Fitting an antibody to an L-dopachrome isomerase

How do you grip a protein surface where greasy rings, charged groups and exposed backbone sit side by side? A nonpolar group gains from being covered, while a polar one, stripped of water, needs a new partner. That is the problem posed by our target, an L-dopachrome isomerase from Galdieria. The structures and outcomes I describe are all model predictions, and none has been checked by experiment.

Here is the target: MPALIVTTNAFFTDEVLKQLLPQLSKNVAEALGKPEHYMCVGVTKATMIFGGSDEPCAFTTLSSIGSISRKSNEKVSAVVCDLLQKYLKVSPSRTYIQFTDSPPENFGHNSSTF

And here is our starting antibody Fv: VH: EVQLVESGGGLVQPGGSLRLSCAASGFTLSRYDMHWVRQAPGKGLEWVGAIFYINGLKNYADSVKGRFTISADTSKNTAYLQMNSLRAEDTAVYYCARGRMIGDKIKIDYWGQGTLVTVSS VL: DIQMTQSPSSLSASVGDRVTITCRASQVVHYYLAWYQQKPGKAPKLLIYAASSLQSGVPSRFSGSGSGTDFTLTISSLQPEDFATYYCQQLYDGSSTFGQGTKVEIK

Predicted starting complex, target first:
């Protein structure tokens, strides 16, 4: 059950998000090898600095039940960085991604866990 | 005991409509994916469609898209397949089946006995 | 849609034989593949899910292997009750699909 949340100080419009969110959903699910219909994606704005600079940056969290490994994470990192650069003009060098492998009991859905 | 019972099959003319029911017992329908699968006489299994309760998405096979609608009534613990504009090639035994997640794995573990739909003039 | 192609379409084997059925997906389905047994006049019965996980209550002579596009169902020692048709199904795509089936006849 993958969930991806992007937090960024980059400027974006609703029109950009209408394109970015479906691309994140599809491409991250494919990179994880997970069916897209289980994918949850969000993008939020925050006041942020990275390395002391307020240039565009992002902090992304990805939680998944399984599919968290060096090999999988590198695929997801490449996909996320490409899309954030294309749509938000955030450099890969200013993007952090934290990966969390969640046991099913630590992932809630429908008033229960997996 | 987990059980699925299909009903509502029968003889119908081409162009007609029929609603199939799938009564679930031994589990709460709203916590599971529900699949419809059909099998024409002497033929293999054909997936018809499903409702995915994780996100509420409904998907259908191309052969039935626009003609068939899957729904559920959680108060009756029953899923439905509304079939419109029926054709001779829709003649089949129709099964409902329960889908679930175990961790990151998907399975369809329980099937009903099936109900026969015959589309013939 | 992701096409699932089973091989062979039918086979005959003796009690005690090792039987192997293959399933090939037209696109990557990772491990989201199930195997079912169906006897005449009956609903399908789940044998294997997630490519290799044995369903509860299914005899251990059944096993599944493979990932990605190529999958195998193995019956290590065929029994008289294993006369049936076997189907694979991919559950990766939101529009699921079955293989065409493999009929196993006991001689």
């Amino acid at each position: 059950m993958p969930a991806l949340i992007v937090t960024t100080n980059a400027f974006f419009t609703d029109e950009v998000l209408k394109q970015l969110l479906p691309q994140l959903s599809k491409n991250v699910a494919e990179a994880l090898g997970k069916p897209e219909h289980y994918m949850c994606v969000g993008v939020t704005k925050a006041t942020m600095i990275f390395g002391g600079s307020d240039e565009p940056c992002a902090f992304t969290t990805l939680s998944s039940i399984g599919s968290i490994s060096r090999k999988s994470n590198e695929k997801v990192s490449a996909v996320v960085c490409d899309l954030l650069q294309k749509y938000l003009k955030v450099s890969p060098s200013r993007t952090y991604i934290q990966f969390t492998d969640s046991p099913p009991e630590n992932f809630g859905h429908n008033s229960s866990t997996f | 005991e987990v059980q699925l019972v299909e009903s509502g099959g029968g003889l119908v003319q081409p162009g007609g409509s029929l609603r199939l029911s799938c009564a679930a017992s031994g589990f709460t329908l709203s916590r599971y994916d529900m699949h419809w699968v059909r099998q024409a006489p002497g033929k293999g299994l054909e997936w018809v469609g499903a409702i995915f309760y994780i996100n509420g998405l409904k998907n259908y096979a191309d052969s039935v898209k626009g003609r068939f609608t899957i729904s559920a009534d959680t108060s009756k613990n029953t899923a439905y397949l509304q079939m419109n504009s029926l054709r001779a090639e829709d003649t089949a035994v129709y099964y409902c089946a329960r889908g679930r997640m175990i961790g990151d794995k998907i399975k369809i573990d329980y099937w009903g006995q099936g109900t026969l739909v015959t589309v013939s003039s | 849609d992701i096409q699932m192609t089973q091989s062979p379409s039918s086979l005959s084997a003796s009690v005690g034989d090792r039987v192997t059925i293959t399933c090939r997906a037209s696109q990557v389905v990772h491990y989201y593949l199930a195997w079912y047994q169906q006897k005449p006049g009956k609903a399908p019965k789940l044998l294997i899910y997630a490519a290799s996980s044995l369903q509860s209550g299914v005899p251990s002579r059944f096993s599944g292997s493979g990932s990605g596009t190529d999958f195998t169902l193995t019956i290590s020692s065929l029994q008289p009750e294993d006369f049936a048709t076997y189907y694979c199904q991919q559950l990766y795509d939101g529009s699921s699909t079955f293989g065409q089936g493999t009929k196993v006849e006991i001689k």

I mark binder residues HC for heavy chain or LC for light chain, numbered sequentially along each; unmarked residues belong to the target. At the outset, HC loops cover M1, H37, Y38, H109 and F114, HC D104 forms a salt bridge with K34, and LC loops meet the stretch from G33 to P35. Each step modifies the running best and is compared with it.

We begin in the second HC loop. Once HC Y53->I, HC I54->V and HC N55->P are introduced, the predicted interaction strengthens. The backbone hydrogen bond to H109 moves from HC position 54 to 53. The smaller valine still covers Y38, H109 and F114, though it leaves M1, and the proline rests against H37, where asparagine bonded to the backbone. The loop seems to reseat itself, but this step cannot apportion the credit. We carry all three forward.

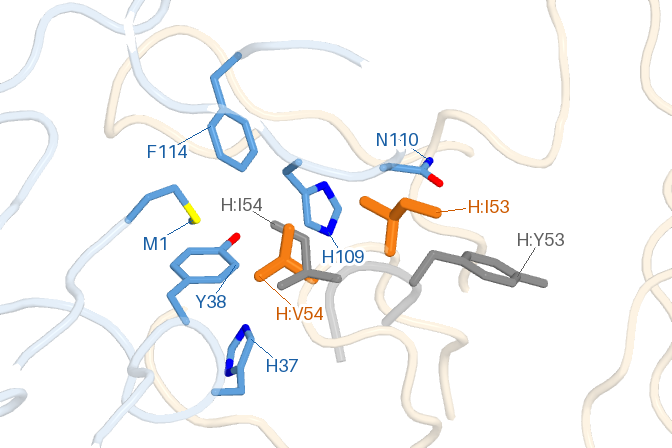
HC I54->V and HC Y53->I near Y38, H109 and F114, with old side chains gray, new ones orange and target residues blue. Dashes in these pictures mark polar contacts in a single prediction; only those that persist from model to model count as bonds in the text.

With HC V54->H, LC H30->N and LC Y92->R, the predicted interface is far worse than that of the running best. The valine sat among aromatic rings, the histidine touched G33, and the tyrosine lay along K34 and P35, bonding to the K34 backbone. The variant cannot be placed reliably, so I have no new contacts to describe. Arginine beside a lysine could be repulsive, but any of the three may be responsible.

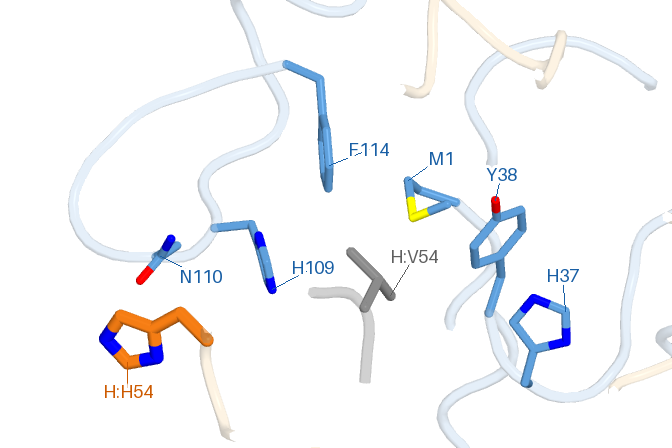
HC V54->H, laid onto the earlier design's pose, near Y38, H109 and F114.

If LC Y32->S is applied alone, binding is predicted to fall sharply. The tyrosine lies against P35, while serine makes no lasting contact with the target. Aromatic faces pair well with proline rings, and I infer that serine is simply too short to supply that surface.

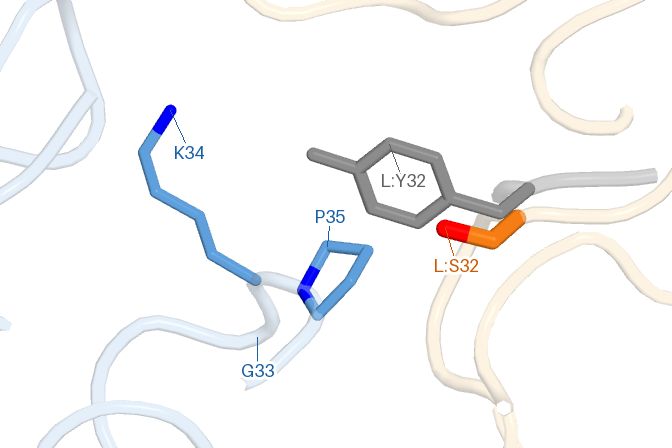
LC Y32->S beside G33, K34 and P35.

It seems that HC I53->R, HC M101->I and LC S52->D, placed in the running best, are inconsequential for predicted binding. Arginine keeps the bond to H109, understandably, since it comes from the backbone. Isoleucine covers M1, Y38 and F114 just as methionine does, and LC position 52 has no stable contact either way. We keep the running best.

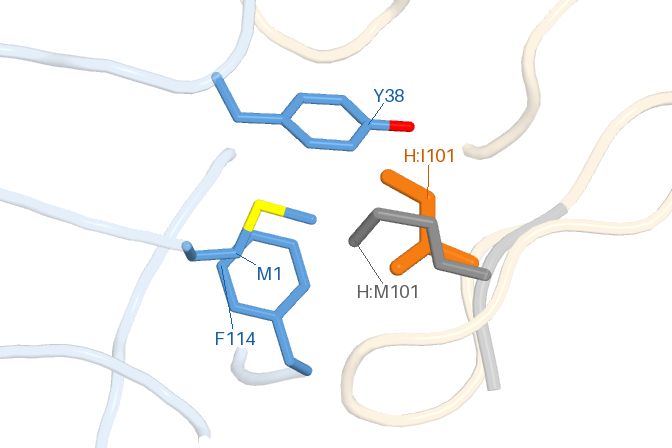
HC M101->I with M1, Y38 and F114.

Once HC P55->N restores the starting residue, the modelled interaction weakens. Asparagine regains its hydrogen bond to the H37 backbone, and LC Y92 reaches G33 again, but the proline's contact with H37 goes, as does that of HC V54 with F114. So here is evidence for the proline itself: its nonpolar ring, and perhaps the way it constrains the loop, appears worth more than the hydrogen bond. Proline stays.

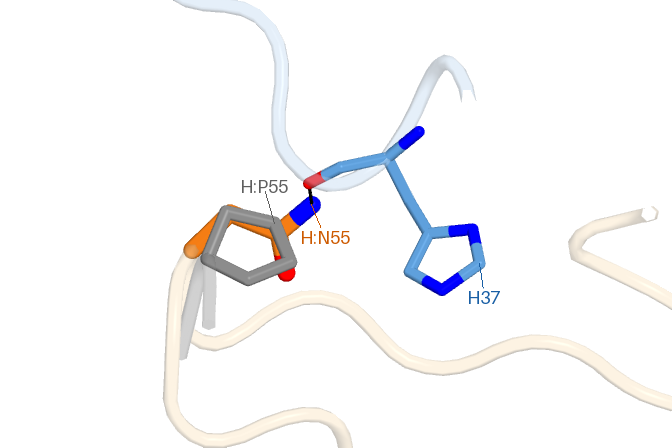
HC P55->N next to H37.

For HC S30->T, HC I53->L and LC Y92->H, the computed interface is much poorer than the running best's, and no dependable binding geometry emerges. The serine only grazed N110, and the isoleucine bonded to H109 through its backbone. Both substitutions look mild, so my suspicion falls on losing the tyrosine along K34 and P35, though nothing here isolates it.

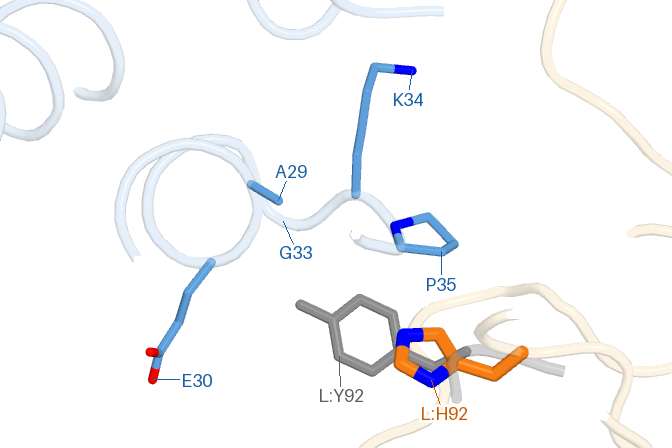
LC Y92->H near G33, K34 and P35.

If we apply HC D104->E, HC I106->F and LC Y92->S, predicted binding drops steeply, and the model cannot settle on a complex. These positions supplied the salt bridge to K34, a contact with Y38, and cover for K34 and P35. Glutamate preserves charge but adds length, phenylalanine adds bulk, and serine removes a ring. With two of K34's partners altered together, we cannot assign blame.

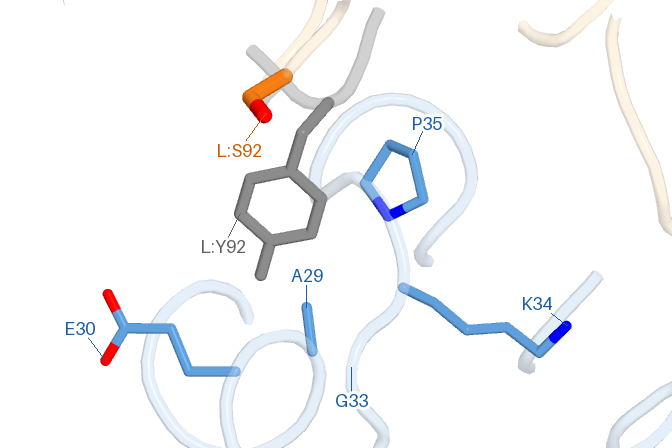
LC Y92->S, laid onto the earlier design's pose, near G33, K34 and P35.

HC M101->Y, placed in the running best, seems favorable to predicted binding. Tyrosine keeps methionine's contacts with M1 and Y38 but gives up F114. Now watch the neighbors. HC D104 gains a backbone hydrogen bond to Y38 and a contact with I65, and LC Y32 reaches Y38, while HC I106 lets go of it. A flat, rigid ring may organize the interface around Y38 better than a flexible chain does. We adopt it.

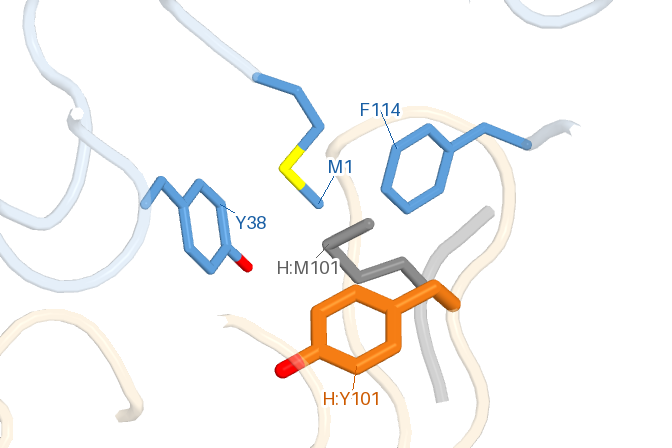
HC M101->Y with M1, Y38 and F114.

Once LC H30->F is introduced, the predicted interaction persists essentially unaltered. Either ring rests on G33. Glycine has no side chain, so it offers a flat patch of backbone that apparently accepts both. The histidine stays for now.

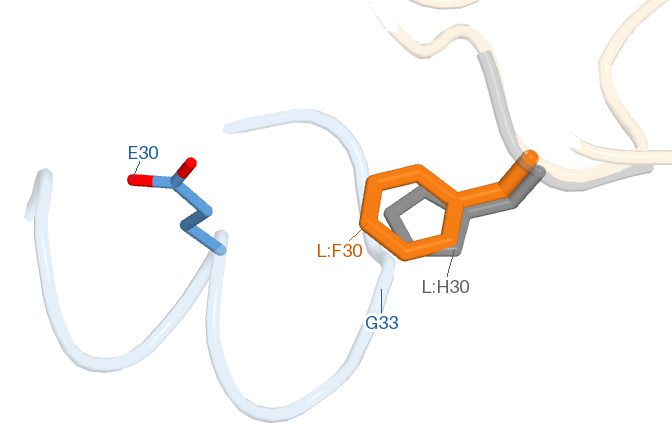
LC H30->F beside E30 and G33.

Combine HC R100->Y, LC H30->F and LC S53->T, and the computed interface is about equal to that of the running best. Phenylalanine again touches G33, and the other two positions have no persistent target contact before or after, which may explain their small effect. HC D104 loses I65 without evident cost. Nothing is carried forward.

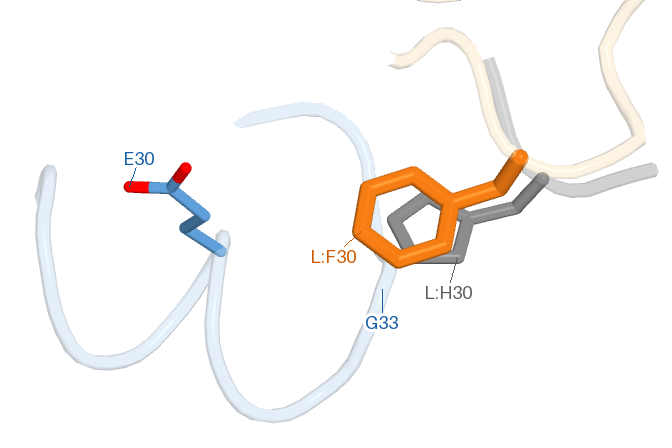
LC H30->F, from this combination, with E30 and G33.

If LC H30->F is applied with LC Y31->I and LC G94->T, binding is expected to go up. Phenylalanine now spans E30 as well as G33. Isoleucine gives up the tyrosine's glancing contact with K34, and threonine lies against H37, which glycine only brushed. Since phenylalanine alone made no difference, the gain presumably needs one or both companions, perhaps by adding surface at H37 or letting the ring shift. This becomes the running best.

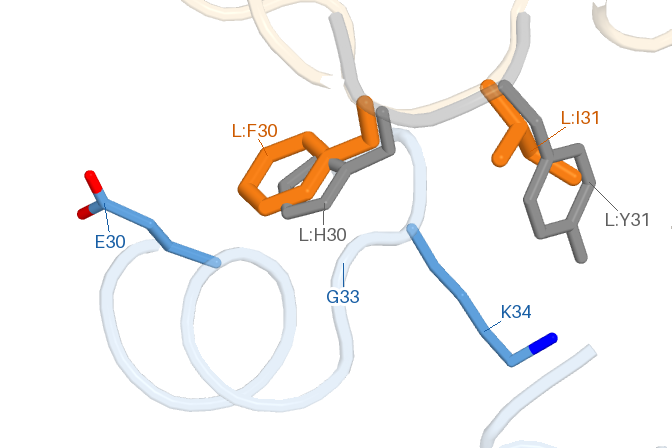
LC H30->F and LC Y31->I near E30, G33 and K34.

HC G103->L seems unfavorable to binding in the prediction. Glycine lies lightly against M1, I65, P104 and F114, which sounds like an invitation for a greasy side chain. Yet leucine only skims P104, and HC D104 loses I65, although HC I106 regains Y38. The loop may need glycine's small size or backbone freedom to approach closely, and we retain it.

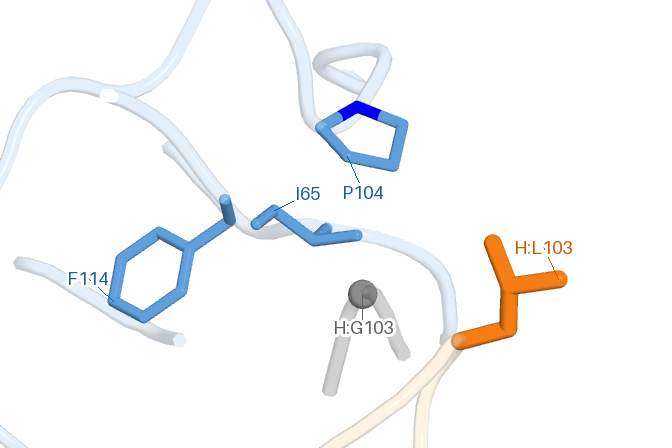
HC G103->L near I65, P104 and F114.

Once HC I53->R, HC Y101->I and LC F30->H are introduced, the modelled interaction weakens. Arginine keeps the backbone bond to H109 but loses isoleucine's packing there. The new isoleucine covers M1, Y38 and F114, histidine no longer reaches E30, and HC V54 leaves M1 while HC I106 returns to Y38. Recall that isoleucine at HC 101 appeared comparable to methionine, which tyrosine beat. Losing that ring is therefore a plausible cause, though not an isolated one, and we discard the set.

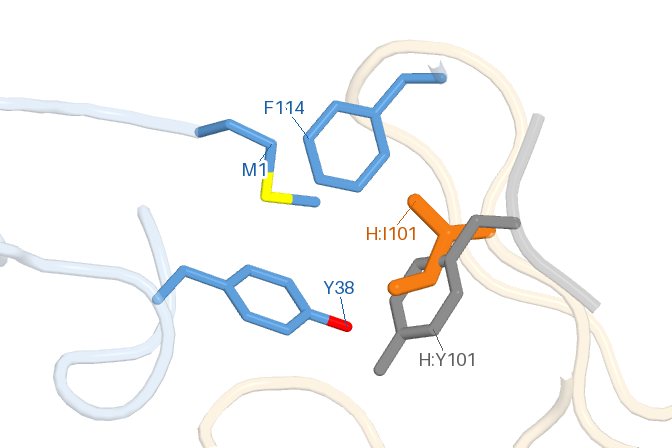
HC Y101->I with M1, Y38 and F114.

With HC R31->Q, HC D104->W and LC F30->K, the predicted interface falls far below the running best, and the binder's placement becomes uncertain. Arginine bonded to the N110 backbone, phenylalanine covered E30 and G33, and aspartate engaged K34, Y38 and I65. Tryptophan cannot form the salt bridge and needs much more room, making it a reasonable suspect among the three.

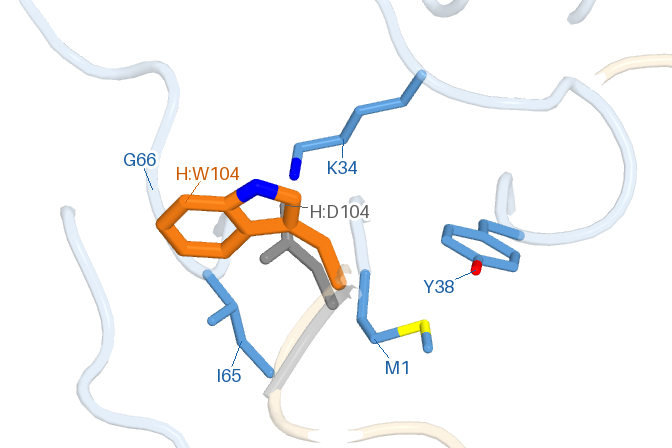
HC D104->W, laid onto the earlier design's pose, near K34, Y38 and I65.

If HC D104->E, LC Y32->D and LC Y92->F are applied, predicted binding goes down heavily, leaving no trustworthy complex to inspect. All three original residues touch K34, and both tyrosines cover P35. You might expect another acid to suit the lysine, but it costs the LC Y32 ring, which also reaches Y38 and whose replacement by serine was damaging by itself. We therefore learn little about the two subtler substitutions.

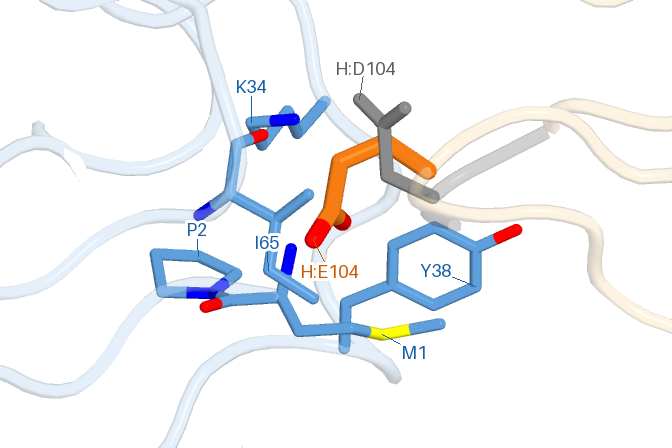
HC D104->E, laid onto the earlier design's pose, near K34, Y38 and I65.

Together, HC F52->Q, HC P55->W and LC Y92->V seem strongly unfavorable to predicted binding, and again the model finds no convincing arrangement. The phenylalanine grazed H37, the proline sat against it, and the tyrosine covered K34 and P35. Tryptophan could crowd H37 and valine could leave a gap, but their effects cannot be separated.

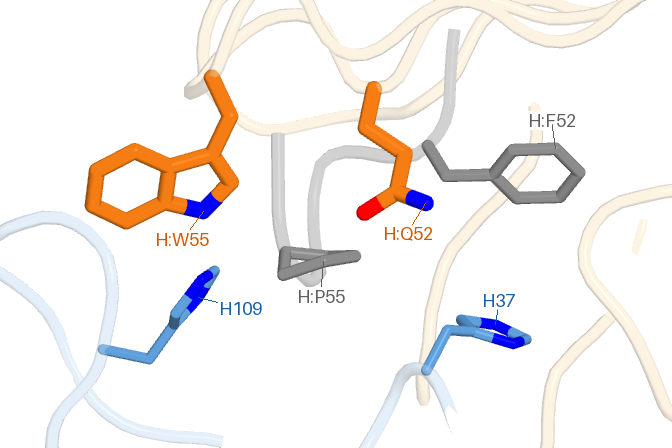
HC P55->W and HC F52->Q, laid onto the earlier design's pose, near H37 and H109.

Once HC V54->S is introduced, the predicted interaction weakens. Valine nestles among M1, Y38, H109 and F114, whereas serine makes only faint contacts with M1, H37, Y38 and H109. This cluster probably rewards a compact nonpolar group, and a small hydroxyl leaves it underfilled. We keep valine.

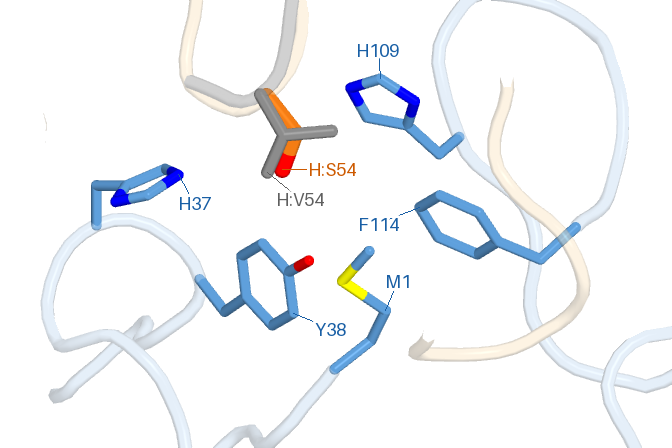
HC V54->S among M1, H37, Y38, H109 and F114.

The best design overall thus carries HC Y53->I, HC I54->V, HC N55->P and HC M101->Y, with LC H30->F, LC Y31->I and LC G94->T. It is predicted to bind far better than the start, with a confidently modelled interface.

Here is its sequence: VH: EVQLVESGGGLVQPGGSLRLSCAASGFTLSRYDMHWVRQAPGKGLEWVGAIFIVPGLKNYADSVKGRFTISADTSKNTAYLQMNSLRAEDTAVYYCARGRYIGDKIKIDYWGQGTLVTVSS VL: DIQMTQSPSSLSASVGDRVTITCRASQVVFIYLAWYQQKPGKAPKLLIYAASSLQSGVPSRFSGSGSGTDFTLTISSLQPEDFATYYCQQLYDTSSTFGQGTKVEIK

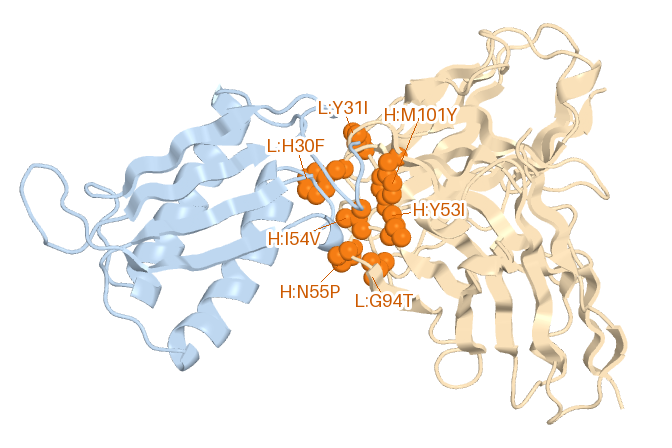
The final complex, with the target pale blue, the binder pale orange and side chains that differ from the start as orange spheres.

So what does this target want? The predictions favor shaped, largely nonpolar cover for M1, Y38 and their neighbors: a compact hydrophobe at HC 54 and tyrosine at HC 101. They favor proline at HC 55 against H37, glycine at HC 103, and an aromatic ring at LC 32 over K34, P35 and Y38. Single substitutions support each of these choices.

With less certainty, they favor keeping the short acid at HC 104 for K34 and tyrosine at LC 92 along K34 and P35. Every variant altering either fares far worse, but always alongside other substitutions. HC 53 reaches H109 through its backbone and seems more tolerant, while phenylalanine at LC 30, isoleucine at LC 31 and threonine at LC 94 are supported only as a group.

The predictions argue against shrinking the contacting ring at LC 32 or the hydrophobe at HC 54 to serine, forcing bulk into HC 103, and trading the proline's close fit for a hydrogen bond.